The starting design was a 126-residue nanobody that had no settled position on its target, the Activator of Hsp90 ATPase homologue 1/2-like C-terminal domain-containing protein from Alkalihalobacillus. All structures and changes in binding described here came from computation, not measurement.

The target sequence, possibly one domain of the protein, was: MKPYEYSIYIATTPESLWDALTSGELTRNYFFGMKVESDWEEGSKVAFIRKNGEVDVEGEVVLAKPYEELTFTWDHPDVEREEPSVVTYKMKKLAEVVKLTVVHDNVVADDYCDEEDTFRGLNNGWPAILSNLKSYLETGNVLSPMNS

The starting nanobody was: QVQLVESGGGSVQAGGSLRLSCAASGNTLWIFLQGWFRQAPGKEREGVAALRWGKGSTYYADSVKGRFTVSLDNAKNTVYLQMNSLKPEDTALYYCAAIVYFGGVPRFKENGADYWGQGTQVTVSA

Computed backbone of the complex, before any changes:
């Protein structure tokens, strides 16, 4: 199955974007209320932790090139699958903005939701998270319906 | 925040039918799974039935397959549990639960539920 891919442009710096992607104190503001935890070195564990303290996503860092590229595996403890999916954040400075591309690879059809007016599924969830991230970095505020 | 309100519980004789409703409100666009658990006196809470929002895929405990049907009314953000051919062993406190998820298809498990209703009693007399 083809990887999911989505790109946005954010009026920010690569350094600020990296911090927002890797700091749990920042991710909790725009990423479904979840805090990310990792040492962000190749081979390090990665966890996305719900407000209630339970691990929602766990994984392992595959590649860490600060301010340029970050790849980690993506596994839900309660979901049976042969192999975890893989998330890559690619960052490229283009004049006064940074292009952020999210590539979510090794995905299956059940990861998608074909309803158009929802946040469910990778295809609706990633644009919602990234829109929230853009608003957060550019204005300091998150989008109201996405602040969970 | 999501709030879940159950209704439709009550008493019925064996062989009868009831329909439970679970209305969701608040930030419902993030709900992936919504369904029903039940707890009989002196027993552990068990999963009964669940529905995946969007695709409409359904899950049922073996003890209720063929007798219970879960469905969704998108316009009302309400999940229904139609319970037919009720038996005394179906007597329990029925809880609505919802799981908010990003990516994947989570299994409907008690420890994975993000939101719970207050419960509605179903009593089936012999």

Residues were numbered sequentially along each chain, without an antibody numbering scheme. Each mutant was made from the best design so far, called the baseline, and replaced it only if predicted to be better.

The substitution p.Leu29Phe put an aromatic ring in the binder's first recognition loop, CDR1, where the leucine had no assignable partners. It was predicted to impair binding. The mutant could not be placed reliably either, so no contact explained the loss.

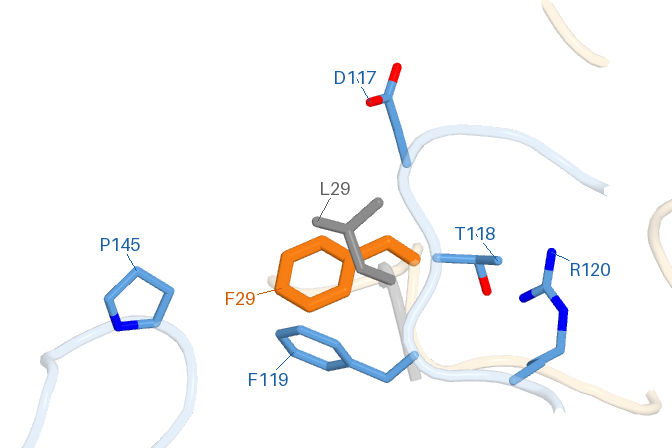
The p.Leu29Phe site is shown with target Thr118, Phe119 and Arg120, with the old side chain gray, the new one orange and target residues blue. In every panel, a dashed line is a polar contact in that particular model; the text goes by what most predictions agree on, which may be fewer bonds.

In the binder's CDR3, p.Asp114Asn neutralized an aspartate whose contacts were unknown. The modelled complex seemed about as tightly bound as before, and the baseline stayed. Asn114 only grazed target Arg50, and the charge apparently mattered little in this background.

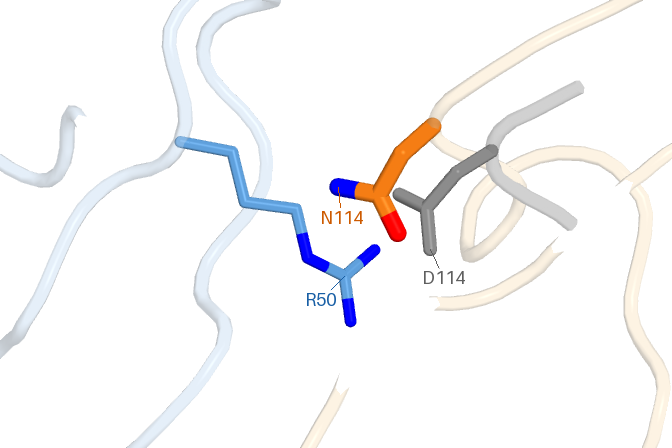
The p.Asp114Asn site is shown beside target Arg50.

Also in CDR3, p.Gly104Asn added a polar side chain to a glycine with no established neighbors on the target. This sequence was predicted to bind with essentially unchanged tightness and was set aside. Its placement remained uncertain, but glycine did not appear indispensable here.

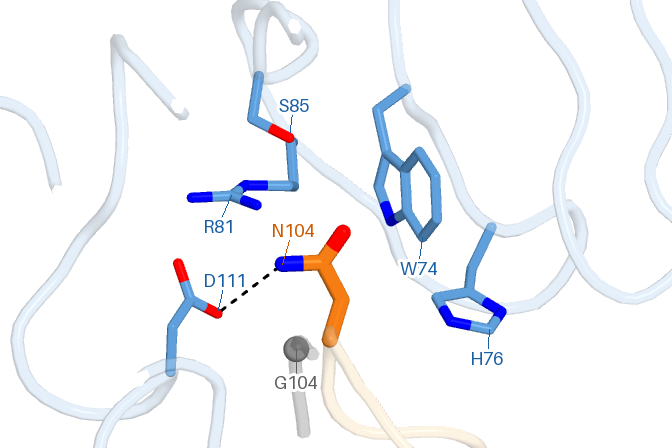
Target Trp74, His76 and Arg81 are drawn around p.Gly104Asn.

The pair p.Arg52Ser and p.Pro106Val removed a positive charge from CDR2 and a backbone restraint from CDR3, neither with defined contacts. Against the baseline, the mutant lost on predicted affinity. No dependable arrangement emerged, and the two effects could not be separated.

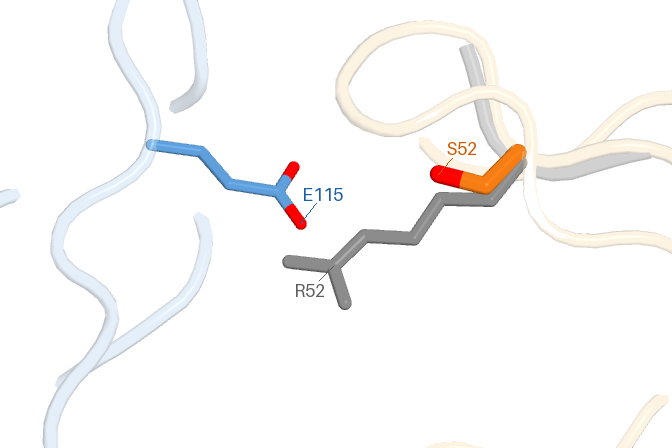
The p.Arg52Ser site is shown near target Glu115, with the old binder laid onto the new pose.

Together, p.Leu29Ala and p.Val100Asp shortened one hydrophobic binder residue and made another acidic, both without known partners. The pair was predicted to weaken binding. Loss of nonpolar surface was a plausible cause, although the model was too uncertain to show it.

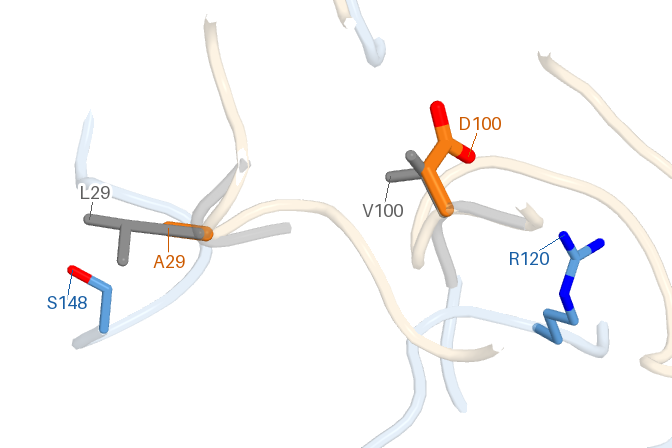
The p.Leu29Ala and p.Val100Asp sites are shown with target Arg120 and Ser148, the old binder superimposed on the new pose.

The substitutions p.Trp30Gln and p.Val105Ile exchanged a CDR1 indole for an amide and enlarged a CDR3 valine, at sites with unresolved contacts. With both, the computed complex seemed more loosely bound. The new contacts were equally unclear, and neither substitution could be blamed alone.

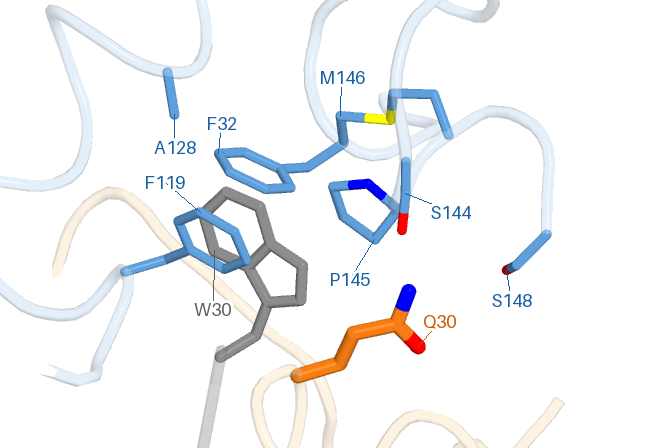
Target Phe32, Phe119, Pro145 and Met146 are drawn around p.Trp30Gln.

Two adjacent CDR3 aromatics, neither reliably located on the target, were replaced in p.Tyr101Lys and p.Phe102Val. The resulting sequence was expected to bind more loosely. One or both rings may have supplied useful packing, but no trustworthy structure supported that inference.

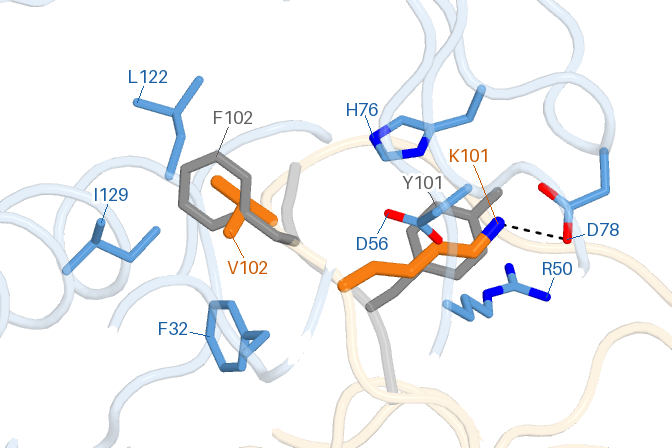
The p.Tyr101Lys and p.Phe102Val sites are shown with target Phe32, Asp56, Asp78 and Leu122.

With p.Leu29Val, the CDR1 leucine, its partners still undefined, became shorter and branched closer to the backbone. The mutant fell behind the baseline on predicted affinity and had no settled position. Since a larger and a smaller hydrophobic residue had both lost, leucine's particular shape probably mattered.

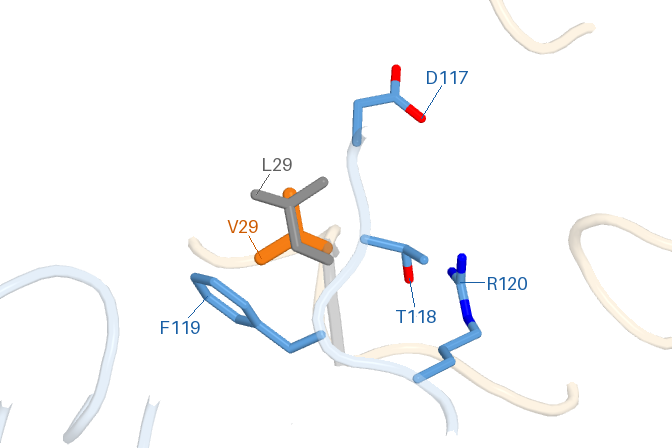
Target Asp117, Thr118, Phe119 and Arg120 are drawn around p.Leu29Val.

The substitution p.Tyr101Leu removed the ring and hydroxyl of a binder tyrosine with no assigned contacts. It had no appreciable effect on predicted binding and was not kept. The geometry stayed unresolved, but this position did not seem to require an aromatic residue.

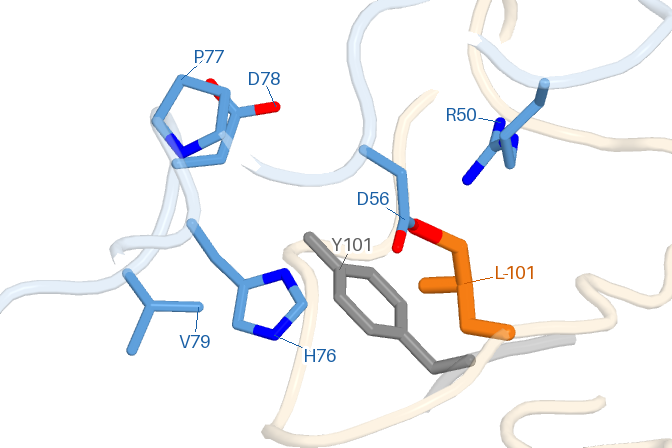
The p.Tyr101Leu site is shown with target Arg50, Asp56, His76 and Asp78.

Next door, p.Phe102Met exchanged a rigid ring of uncertain placement for a flexible nonpolar chain. The modelled complex seemed less tightly held. No contacts could be trusted, though the result suggested that hydrophobic character alone was insufficient here.

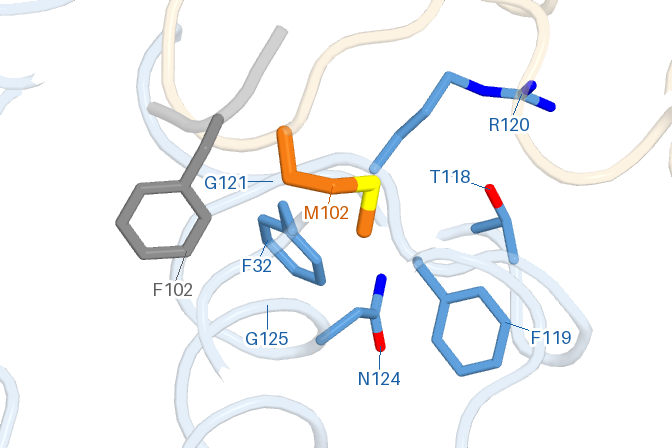
Target Phe32, Phe119 and Gly125 are drawn around p.Phe102Met.

The substitution p.Gly104Asp put a carboxylate on the CDR3 glycine, whose surroundings were still undetermined. This sequence was predicted to bind more weakly, again without a clear orientation. Because the similarly sized asparagine had been tolerated, the negative charge was the likelier cause.

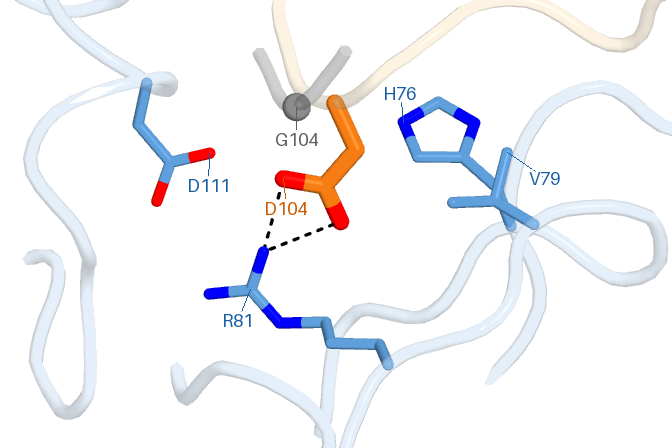
The p.Gly104Asp site is shown with target His76, Val79, Arg81 and Asp111.

In CDR1, p.Trp30Leu replaced the tryptophan, as yet without identified partners, by a smaller aliphatic residue. The mutant lost to the baseline on computed affinity. The uncertain structure offered no explanation, but the indole's broad surface may have been missed.

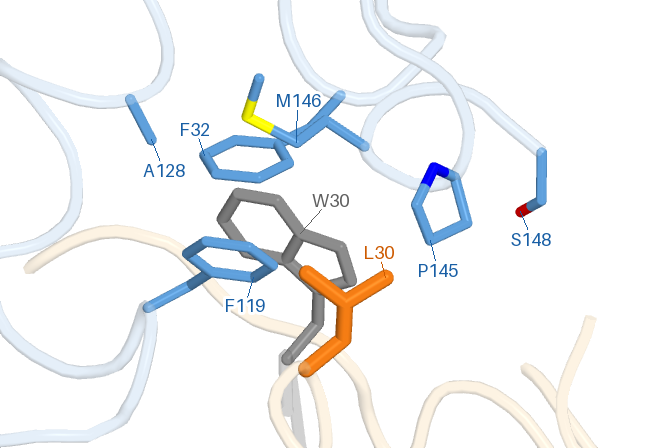
Target Phe32, Phe119, Pro145 and Met146 are drawn around p.Trp30Leu.

The substitution p.Phe32Asn replaced another CDR1 aromatic with no defined contacts by a small polar residue. It was predicted to improve binding, and the mutant became the baseline. The nanobody could now be placed on the target, yet its Asn32 merely brushed target Arg120. So slight a contact hardly explained the gain; removing the ring may instead have let the neighboring loops settle.

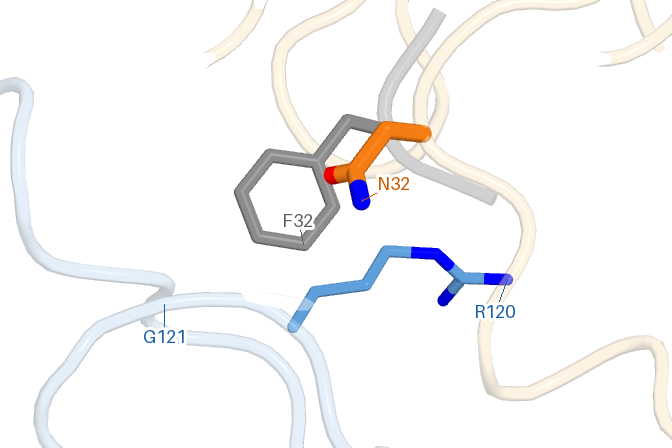
The binder's p.Phe32Asn site is shown beside target Arg120 and Gly121.

On this background, p.Ile31Tyr enlarged a binder residue whose backbone hydrogen-bonded to target Arg120. The predicted complex seemed more loosely bound, and its arrangement became uncertain again. Although tyrosine offered the same backbone groups, its different shape may have disturbed the loop that presented them.

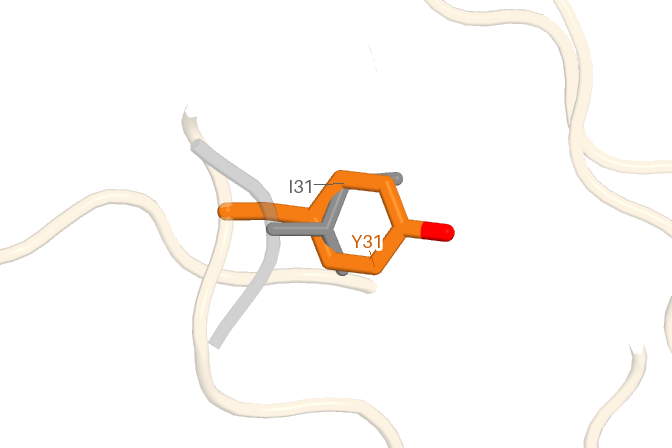
The p.Ile31Tyr site is shown with no target residue near enough to be drawn.

The substitution p.Gly104Pro stiffened CDR3 where the glycine had lightly touched target His76. The sequence was predicted to bind more tightly and became the baseline. Pro104 lay against target Val57, Trp74, Asp75, His76 and Val79. Elsewhere, binder Leu29 lost a backbone hydrogen bond to target Thr118, and binder Tyr101 lost its packing against target Asp56. A compact nonpolar ring and a restrained backbone probably outweighed those losses, and neither asparagine nor aspartate had offered that combination.

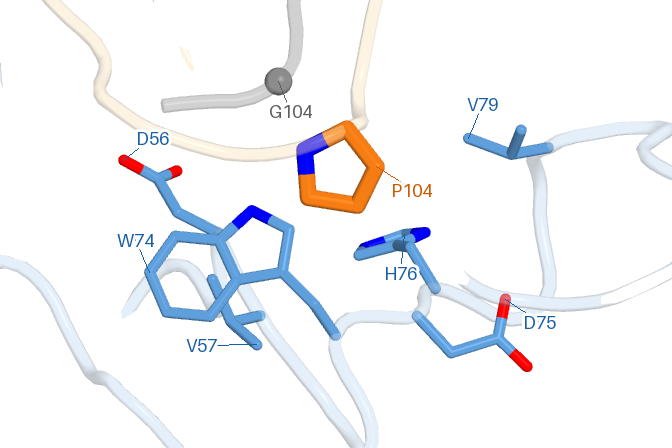
Target Val57, Trp74, Asp75, His76 and Val79 are drawn around p.Gly104Pro.

The substitution p.Trp30Tyr changed a binder residue that rested against target Phe32, Phe119, Pro145 and Met146 and hydrogen-bonded to the Pro145 backbone. Against the baseline, the mutant lost heavily on predicted affinity and could no longer be placed with confidence. Tyrosine probably could not reproduce the indole's breadth and hydrogen-bond geometry, a reading consistent with the earlier loss on changing to leucine.

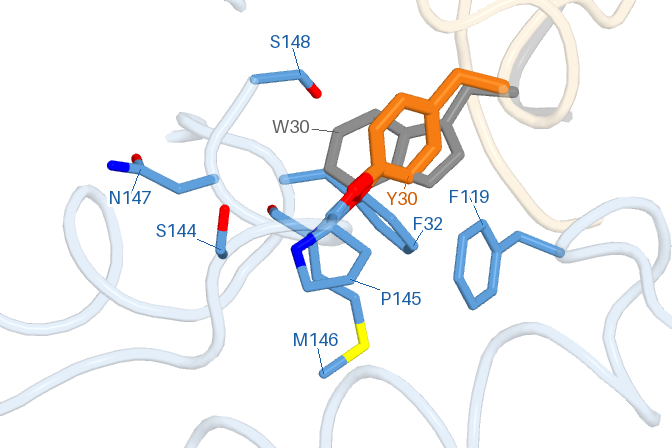
The p.Trp30Tyr site is shown with target Phe32, Phe119, Pro145 and Met146.

The substitutions p.Leu29Ser and p.Tyr101Arg came together. The leucine had packed against target Thr118 and Phe119 and shared a backbone hydrogen bond with the latter, while the tyrosine skimmed target Asp56. The pair was predicted to impair binding severely.

Ser29 retained the Phe119 contacts and made backbone hydrogen bonds to target Thr118 and Arg120. Arg101 formed salt bridges with target Asp56 and Asp78 but approached the like-charged target Arg50. Binder Gly54 and Arg107 gained backbone hydrogen bonds, whereas binder Thr28 lost its bond to target Arg120 and Pro104 lost its packing against target Trp74 and Asp75. The new polar contacts apparently did not repay the repulsion and lost packing, though neither substitution was tested alone.

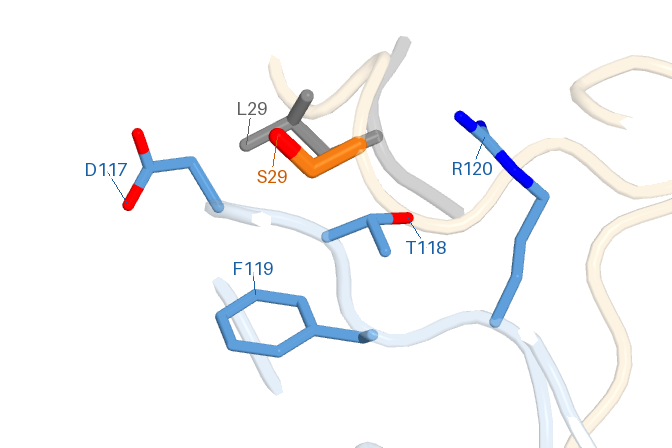
Target Asp117, Thr118, Phe119 and Arg120 are drawn around p.Leu29Ser.

Further along CDR3, p.Asn111Gly and p.Gly112Met were combined. The asparagine had packed against and hydrogen-bonded to target Glu54, and the glycine backbone had bonded to target Arg50. With both substitutions, the modelled complex seemed more tightly bound, and the mutant became the baseline. Gly111 made a backbone hydrogen bond to target Asn52, Met112 lay against target Arg50 and Glu54, and binder Tyr101 regained its packing against target Asp56. Methionine may have covered the aliphatic stems of the charged residues while glycine let the loop adjust, but the gain could be assigned only to the pair.

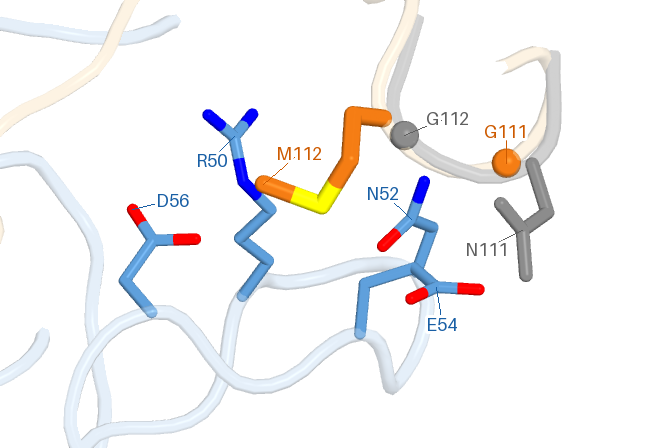
The p.Asn111Gly and p.Gly112Met sites are shown with target Arg50, Asn52, Glu54 and Asp56.

The best design overall carried p.Phe32Asn, p.Gly104Pro, p.Asn111Gly and p.Gly112Met. Its predicted binding was far better than that of the starting nanobody, although its interface was modelled with only moderate confidence.

Its sequence was: QVQLVESGGGSVQAGGSLRLSCAASGNTLWINLQGWFRQAPGKEREGVAALRWGKGSTYYADSVKGRFTVSLDNAKNTVYLQMNSLKPEDTALYYCAAIVYFGPVPRFKEGMADYWGQGTQVTVSA

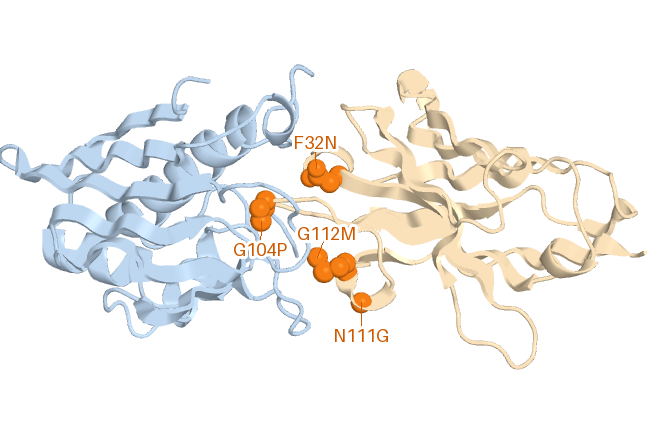
The whole final complex is shown with the target pale blue, the binder pale orange and the side chains that differ from the start as orange spheres.

The predictions favored a binder that covered the target's hydrophobic patches with closely fitting side chains. In CDR1, this meant leucine at 29 against target Phe119 and tryptophan at 30 across target Phe32, Phe119 and Met146. Backbone hydrogen bonds from binder Thr28, Leu29 and Ile31 fastened that loop to target residues 118 to 120, and asparagine was preferred to phenylalanine at binder position 32. In CDR3, phenylalanine at 102 sat among target Phe31, Phe32, Trp74, Leu122, Gly125, Trp126 and Ile129, while proline at 104 suited the patch around target Val57, Trp74 and Val79. Glycine at 111 and methionine at 112 were favored together.

Complementary charges completed the modelled interface. Binder Arg52 and Lys55 paired with target Asp110, binder Arg107 with target Asp78, and binder Lys109 with target Glu54, though none was tested alone. Binder Asp114 paired with target Arg50, but neutralizing it had made little difference in the starting design.

The predictions disfavored the replacements tried for binder Leu29, Trp30, Ile31 and Phe102, even conservative ones, as well as a negative charge at 104. Binder position 101 tolerated leucine, whereas positive residues there appeared only in losing double mutants and remained suspect beside target Arg50. Extra hydrogen bonds and salt bridges were not favored when they came with nearby like charge and lost packing.